# Designing a nanobody against a Woesearchaeota VapC toxin

This site asks a binder to cover greasy side chains without stranding the charges around them. It lies on a VapC family toxin of a type II toxin-antitoxin system from Candidatus Woesearchaeota, on a mostly helical surface where phenylalanines, isoleucines and a leucine mix with lysines and acidic residues. All structures and binding effects described here are computed, and none has been measured.

Target sequence: MRYFFDTYALVEIAEGSLSYEKYLESDAVTLKDNLAELYYFLLKKYDDKTADFFLDKFSKIAVELPITFIAKAMIFKHNHTKTRFSYIDCLGYIYSLENKRIFLTGDRAFEGMENVELVR

Starting nanobody: QVQLQESGGGLVQAGGSLRLSCAASAALSSFGRMGWYRQAPGKERAAAAAAFDDGSTYAADSVKGRFTISRDNAKNTVYLQMNSLKPEDTAVYYCAAASRRSLGGFYWGQGTQVTVSS

A model of the two together, with the target as the first chain:
Amino acid sequence: MRYFFDTYALVEIAEGSLSYEKYLESDAVTLKDNLAELYYFLLKKYDDKTADFFLDKFSKIAVELPITFIAKAMIFKHNHTKTRFSYIDCLGYIYSLENKRIFLTGDRAFEGMENVELVR
Amino acid sequence: QVQLQESGGGLVQAGGSLRLSCAASAALSSFGRMGWYRQAPGKERAAAAAAFDDGSTYAADSVKGRFTISRDNAKNTVYLQMNSLKPEDTAVYYCAAASRRSLGGFYWGQGTQVTVSS
Repeated sequence: MRYFFDTYALVEIAEGSLSYEKYLESDAVTLKDNLAELYYFLLKKYDDKTADFFLDKFSKIAVELPITFIAKAMIFKHNHTKTRFSYIDCLGYIYSLENKRIFLTGDRAFEGMENVELVR
Repeated sequence: QVQLQESGGGLVQAGGSLRLSCAASAALSSFGRMGWYRQAPGKERAAAAAAFDDGSTYAADSVKGRFTISRDNAKNTVYLQMNSLKPEDTAVYYCAAASRRSLGGFYWGQGTQVTVSS
């Protein structure tokens, strides 16, 4: 299975969540924007050395967001204002759909949506 | 599954010393980061001291000069020597290790209580 790791998944994996163990060997990618969110989370909860370690580790699966996906992601955000998805959520979700990757998250805002594997 | 087991916690008077041990079920060379994290009552878990692949070490500002991390590779064990203990060092101390594997995150021990009395 091919995945996209959103920030929720990255955080759970970094913190050693058992629910996410089976995804550690998967074909996964993420965006640099998600890594920025992860870094800030780790910086606040732990320290800069911990944040540096996981940024370096996950940088190996970072991909570029093609410019052509920006419009699609922002149209998606515009059509889903009730759910209050962040810009980064929408970019990652649209990237996942366009690249035939499962959007891996534990954020309940995505519950019931197409192409989502919800793991808490 | 890697298992980490802490020992050496307990009650100690301010100014005293304790040495915590963390035995790993795998060779220490399989980890990119090993260290000690602590959680005081009502606070978030935070790093106390850690050792990294390149031989460098980290100690939080609040424990610099008082806490020293070391390794015994033959015993798969990491130590935290805690000197000049203060009441604010009272916390549950967790051993943590992060895998060298590309996506592997932290393995956590169950924690050992350190209580520093006035």

Numbering runs sequentially along each chain and follows no antibody scheme. Each variant is made from, and compared with, the incumbent, meaning the best design so far.

In the starting model, the binder's CDR3 rests L103 against target F5, L24, F58 and I61, and its backbone forms hydrogen bonds with target K57. CDR1 and CDR2 meet the helix around target T50, while the binder's framework residues Y37 and W108 flank target Y46.

## CDR3 beside target A14 and F54

The edit F to W at position 106 is predicted to bind far worse. The binder's F106 lies against target T50 and F54 and makes a backbone-to-backbone hydrogen bond with target A14. With tryptophan, the model finds no reliable placement for the binder. The larger ring may not fit while the backbone holds that bond.

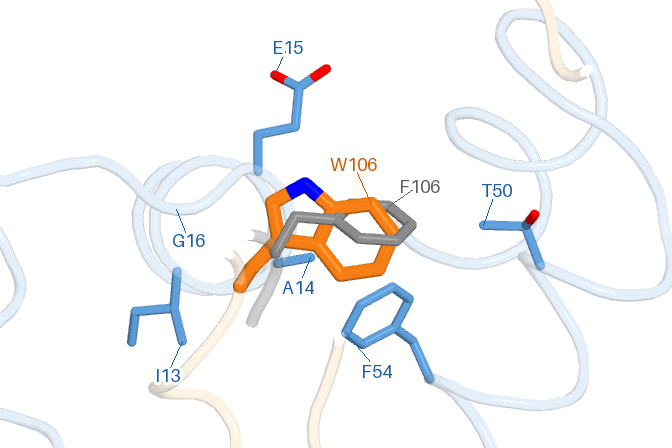
F to W at position 106, overlaid on the earlier pose near target A14, T50 and F54, with the old side chain gray, the new one orange and target residues blue. These views use one predicted model apiece and draw its polar contacts as dashes; the discussion ignores those that don't recur across predictions.

Changing F to E at position 106 also gives a large predicted loss. Again no dependable complex emerges. Glutamate would replace the ring beside target F54 with a charge that is costly to bury, close to the acidic target E15. Together, the two variants suggest that both size and nonpolar character matter here.

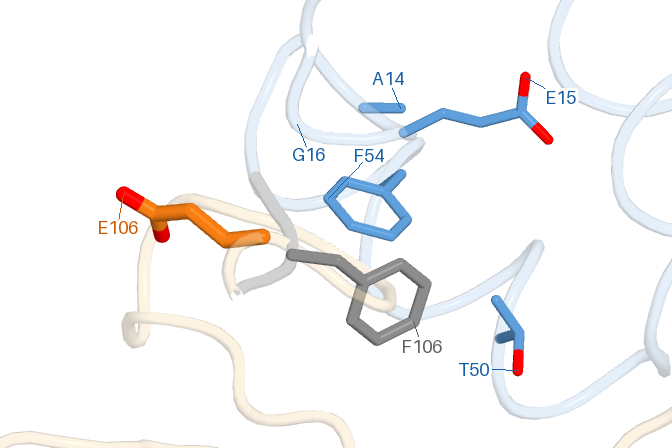
F to E at position 106, overlaid on the earlier pose near target E15, T50 and F54.

With G to M at position 105, predicted affinity decreases sharply. The binder's G105 only grazes target I13, A14 and F54, and the methionine variant cannot be placed with confidence. A lightly touching glycine can look like spare room, but it may mark a spot where the backbone passes too close for a long side chain.

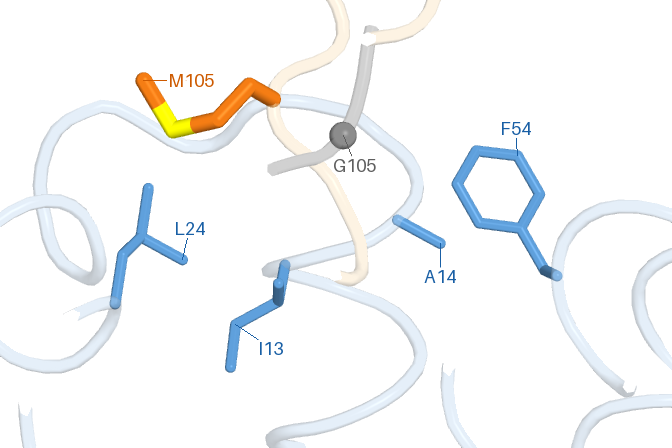
G to M at position 105, overlaid on the earlier pose near target I13, A14, L24 and F54.

The edit G to A at position 105 is predicted to diminish binding greatly. One added methyl group leaves the binding mode uncertain. Side-chain length is therefore unlikely to be the whole problem, and the loop may also depend on backbone angles that glycine adopts easily.

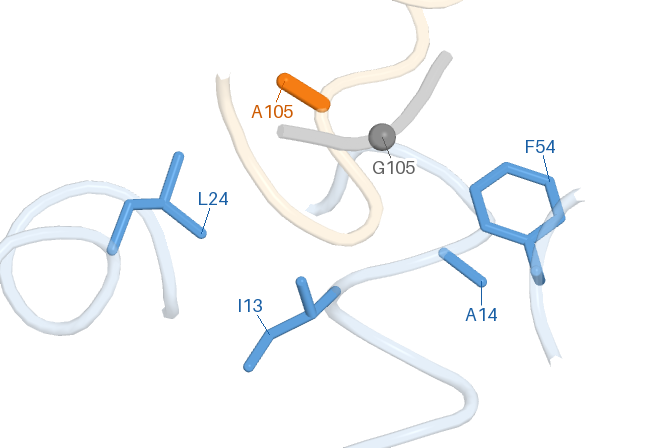
G to A at position 105, overlaid on the earlier pose near target I13, A14, L24 and F54.

Combining R to N at position 101 with G to P at position 105 leaves predicted binding about the same, so the incumbent stays. The binder's N101 gives up the backbone hydrogen bond to target K57, and P105 just brushes target L24. The binder settles differently: its R33 gains contact with target F54, and its F52 with target T50 and F53. It loses the hydrogen bonds from R33 to target T50 and from F106 to target A14, along with Y37's contact with target Y46.

Glycine is thus not indispensable at 105, at least alongside N101. Proline may support another loop shape, though the two edits cannot be separated.

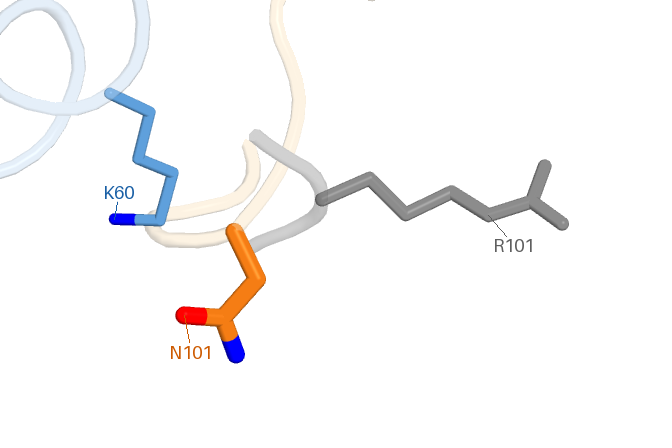
R to N at position 101 near target K60, with the old binder overlaid on the new pose.

For G to L at position 105, the result is a large predicted loss. The glycine's light contacts give way to a complex too uncertain to interpret. Like methionine and alanine, leucine may disturb the existing turn without stabilizing an alternative.

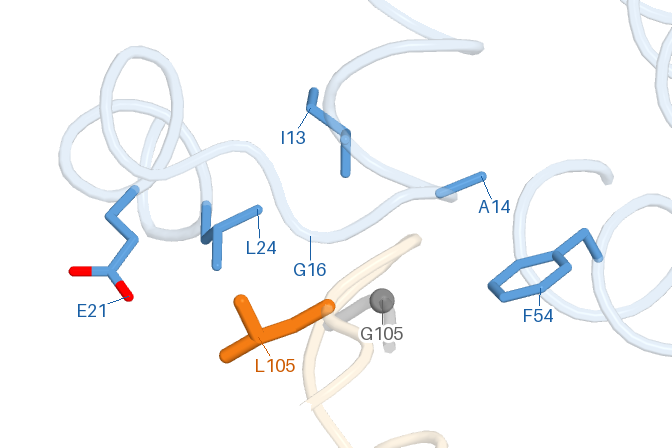
G to L at position 105, overlaid on the earlier pose near target I13, A14, L24 and F54.

## CDR3 along target K57 and F58

The variant with S to Y at position 99 and R to D at position 101 is predicted to bind better and becomes the incumbent. The binder's Y99 keeps serine's backbone hydrogen bond to target K57, while D101 loses arginine's and only skims target K60. As the binder repositions, its R33 meets target F54, its F52 meets target T50, and its R45 bonds to the backbone of target G16. The binder loses R33's bond to target T50, F106's bond to target A14 and Y37's contact with target Y46.

Removing a positive charge near two target lysines may help. However, much the same rearrangement accompanies the asparagine and proline pair without a gain, and neither edit can be credited alone.

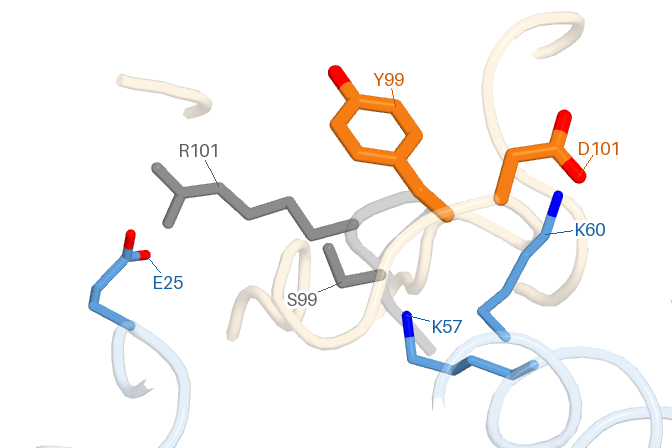
S to Y at position 99 and R to D at position 101, with target E25, K57 and K60.

Pairing L to Y at position 103 with G to D at position 104 is predicted to bind much worse. In the incumbent, the binder's L103 nestles against target F5, F58 and I61, and the G104 backbone bonds to target K57. The variant has no trustworthy docked arrangement. A bulkier, more polar residue in the hydrophobic patch or a new charge in the turn could be responsible.

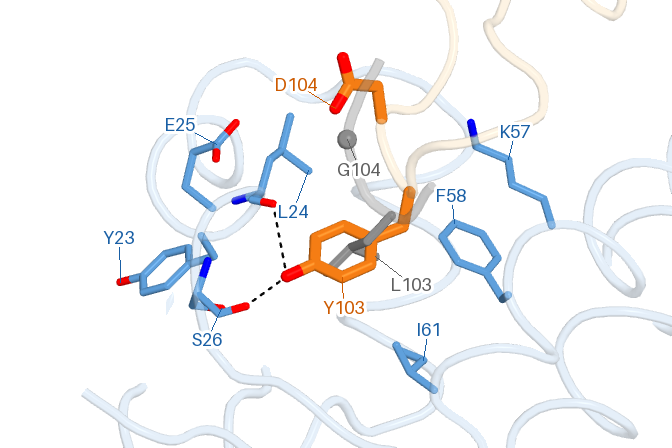
L to Y at position 103 and G to D at position 104, with target L24, K57, F58 and I61.

## The aromatic patches and their neighbours

The CDR1 edit G to S at position 32 brings a large predicted loss. The binder's G32 makes only glancing contact with target F53, yet with serine the model cannot settle on a binding mode. So slight a contact does not explain the result, although a change in CDR1 shape might.

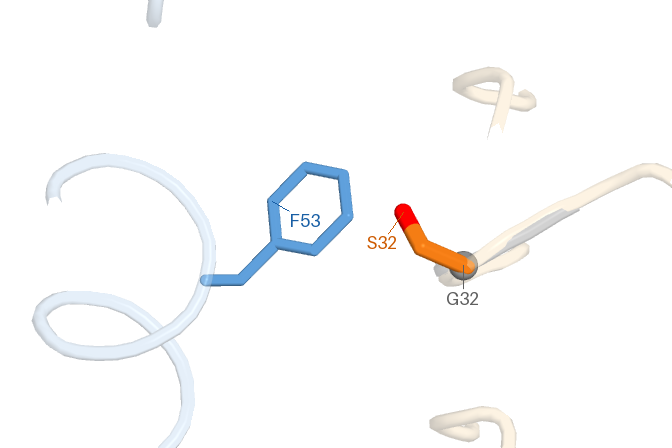
G to S at position 32, overlaid on the earlier pose beside target F53.

With L to W at position 103, predicted affinity falls steeply. The binder's W103 still touches target F58 and I61, but it contacts target K57 in place of F5. The binder shifts, restoring contacts from its R33 to target T50 and its Y37 to target Y46, while losing all three gained with Y99 and D101. The broad ring probably cannot seat itself as the compact leucine does.

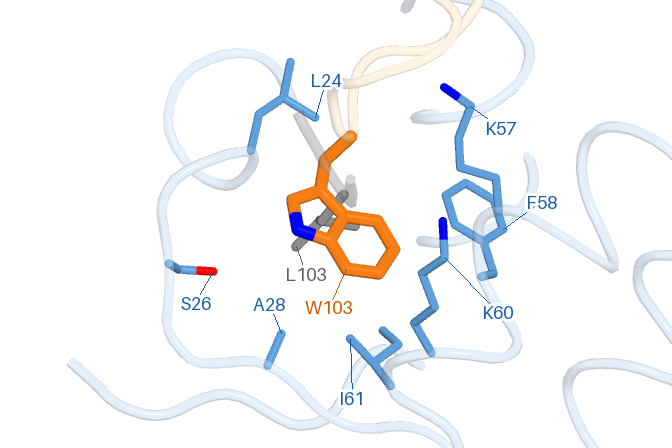
L to W at position 103, with target L24, K57, F58 and I61.

Together, Y to L at position 58 and G to E at position 105 are predicted to diminish binding severely. Before the edits, the binder's Y58 in CDR2 lies against target Y46 and D47, and G105 grazes target K57. Afterwards, the complex is too uncertain to assign contacts. Given the other losses at 105, glutamate could be enough, so this says little about leucine at 58.

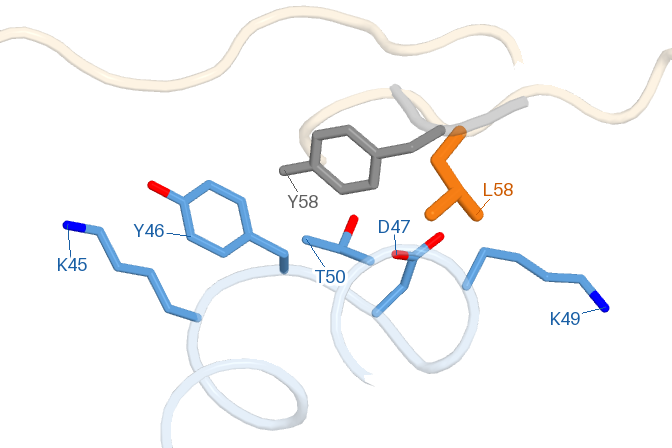
Y to L at position 58, overlaid on the earlier pose near target Y46, D47 and T50.

The edit R to S at position 33 is predicted to bind far worse. In this incumbent, the binder's R33 leans on target F53 and F54, and the serine variant has no convincing placement. Arginine offers a hydrocarbon stalk as well as a charge, and a short, polar serine probably leaves the rings uncovered.

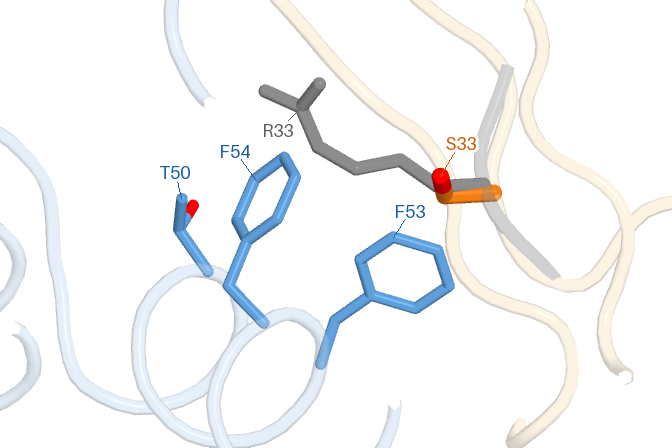
R to S at position 33, overlaid on the earlier pose near target T50, F53 and F54.

## The CDR3 turn from position 101 to 105

Changing D to Y at position 101 is predicted to boost binding, and this variant becomes the incumbent, keeping Y99. Like aspartate, the binder's Y101 only brushes target K60. The differences lie elsewhere, as the binder moves and its G105 forms a backbone-to-backbone hydrogen bond with target I13. Its R33 regains the bond to target T50, and its Y37 returns to target Y46. Contacts from binder R33, R45 and Y58 to target F54, G16 and Y46, respectively, disappear.

The benefit appears indirect, perhaps through loop shape. It also shows that predicted binding does not depend on a negative charge at 101.

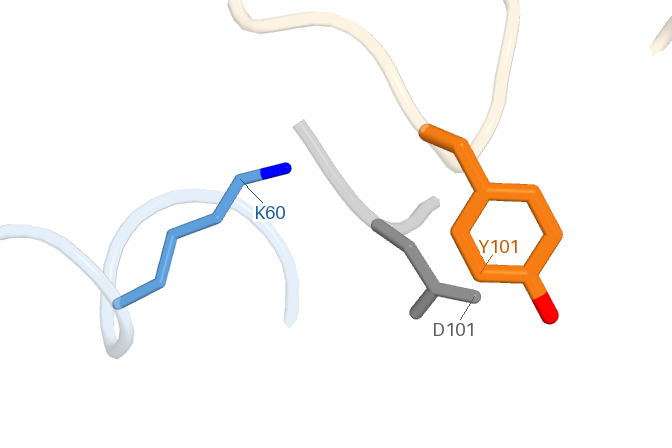
D to Y at position 101, beside target K60.

The edit S to Q at position 102 gives a large predicted loss. The binder's S102 has a backbone hydrogen bond to target K57, whereas Q102 holds no lasting contact. Binder L103 also loses target I61, and binder R33 loses its bond to target T50. The small serine may help position the loop so that its neighbour reaches the hydrophobic patch.

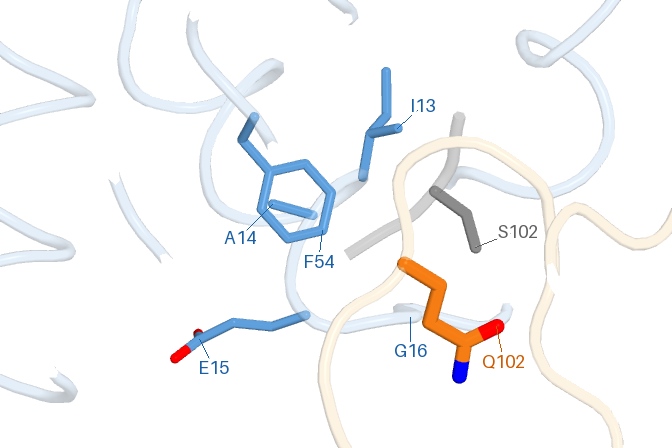
S to Q at position 102 with target I13, A14, E15, G16 and F54, the old binder overlaid on the new pose.

For G to W at position 104, predicted affinity decreases. The binder's W104 preserves the backbone bond to target K57 and adds contacts with target I13, G16, S17, Y20, E21 and L24. The extra contact does not pay off, possibly because any side chain strains this turn.

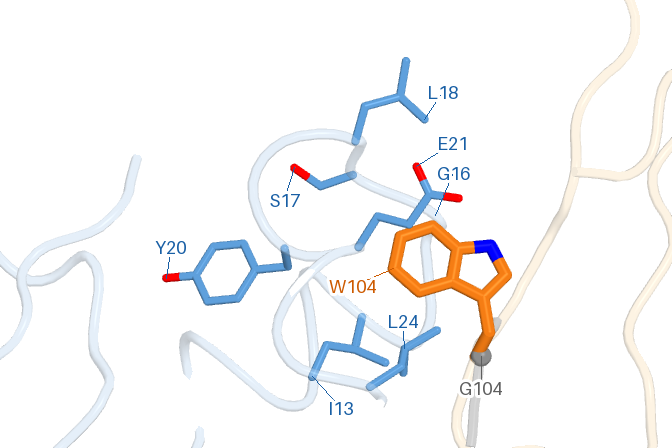
G to W at position 104, with target I13, G16, S17, Y20, E21 and L24.

The variant with G to L at position 104 is predicted to bind much worse. The backbone bond to target K57 again survives, and the leucine touches target L24. Since the smaller residue fares worse than tryptophan, bulk alone is a poor explanation. Both may pay for replacing glycine, with tryptophan recovering some of the cost through broader contact.

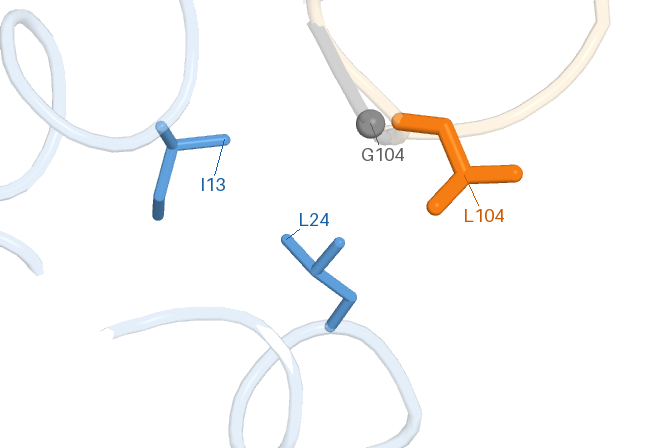
G to L at position 104, with target I13 and L24.

With G to F at position 105, there is a large predicted loss. The binder's F105 reaches target E21 and L24, but the backbone bond to target I13 is gone, as is the bond from binder G104 to target K57. Accommodating the ring seems to pull the turn away from its hydrogen-bonding partners.

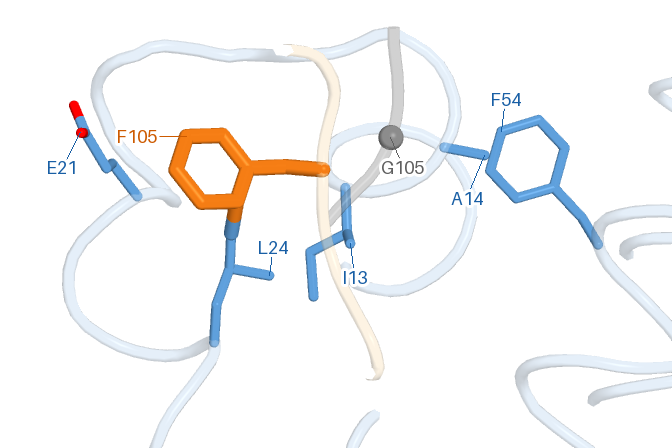
G to F at position 105, with target I13, A14, E21, L24 and F54.

## CDR1 opposite target F53

The edit R to L at position 33 is predicted to bind far better and gives a new incumbent. At this stage, the binder's R33 has a salt bridge with target D47, a hydrogen bond to target T50 and contact with target F53. Leucine keeps only the last, while binder framework E44 gains a salt bridge with target K45.

Arginine's polar bonds may barely repay the cost of stripping water from its charge. Leucine would cover the ring without that cost, whereas serine, tested in an earlier incumbent, offers little nonpolar surface. The new salt bridge may also contribute.

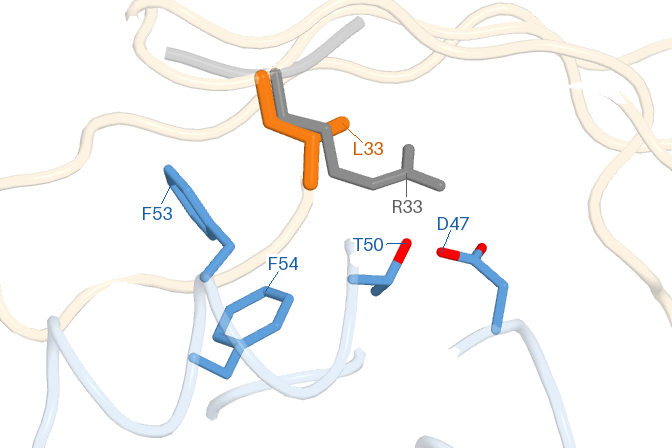
R to L at position 33, with target D47, T50, F53 and F54.

## The assembled interface

The best design overall carries L33, Y99 and Y101. It is predicted to bind far better than the starting nanobody, with a confidently modelled interface.

Final nanobody: QVQLQESGGGLVQAGGSLRLSCAASAALSSFGLMGWYRQAPGKERAAAAAAFDDGSTYAADSVKGRFTISRDNAKNTVYLQMNSLKPEDTAVYYCAAAYRYSLGGFYWGQGTQVTVSS

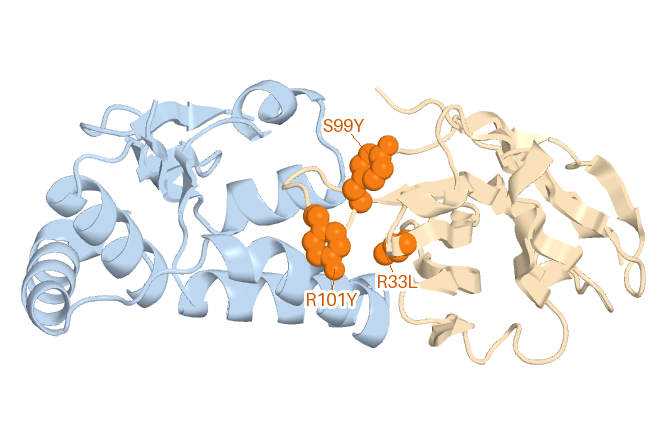
The whole final complex, with the target pale blue, the binder pale orange and side chains that differ from the start as orange spheres.

## What this target wants from a binder

The predictions favor well-fitted nonpolar side chains at three binder positions: leucine at 33 against target F53, leucine at 103 against target F58 and I61, and phenylalanine at 106 against target E15, Y46, T50 and F54.

They also favor a CDR3 whose backbone can reach the target. Binder Y99, S102 and G104 bond through their backbones to target K57, while binder G105 and F106 pair with the backbone of target I13 and A14. Serine at 102 and glycines at 104 and 105 are the preferred choices, as is glycine at 32 in CDR1. Tyrosine is favored over aspartate at 101, while the value of tyrosine at 99 is not isolated.

Around this core, binder Y37, F52, S56, Y58, A98 and W108 add contacts, and binder E44 and R100 form salt bridges with target K45 and D56. None of these is tested on its own.

The predictions argue against tryptophan at 103 or 106, glutamate at 106, serine at 32 or 33, and glutamine at 102. Above all, they discourage adding side chains at 104 and 105 to gain contact: only proline at 105, paired with asparagine at 101, avoids a predicted loss.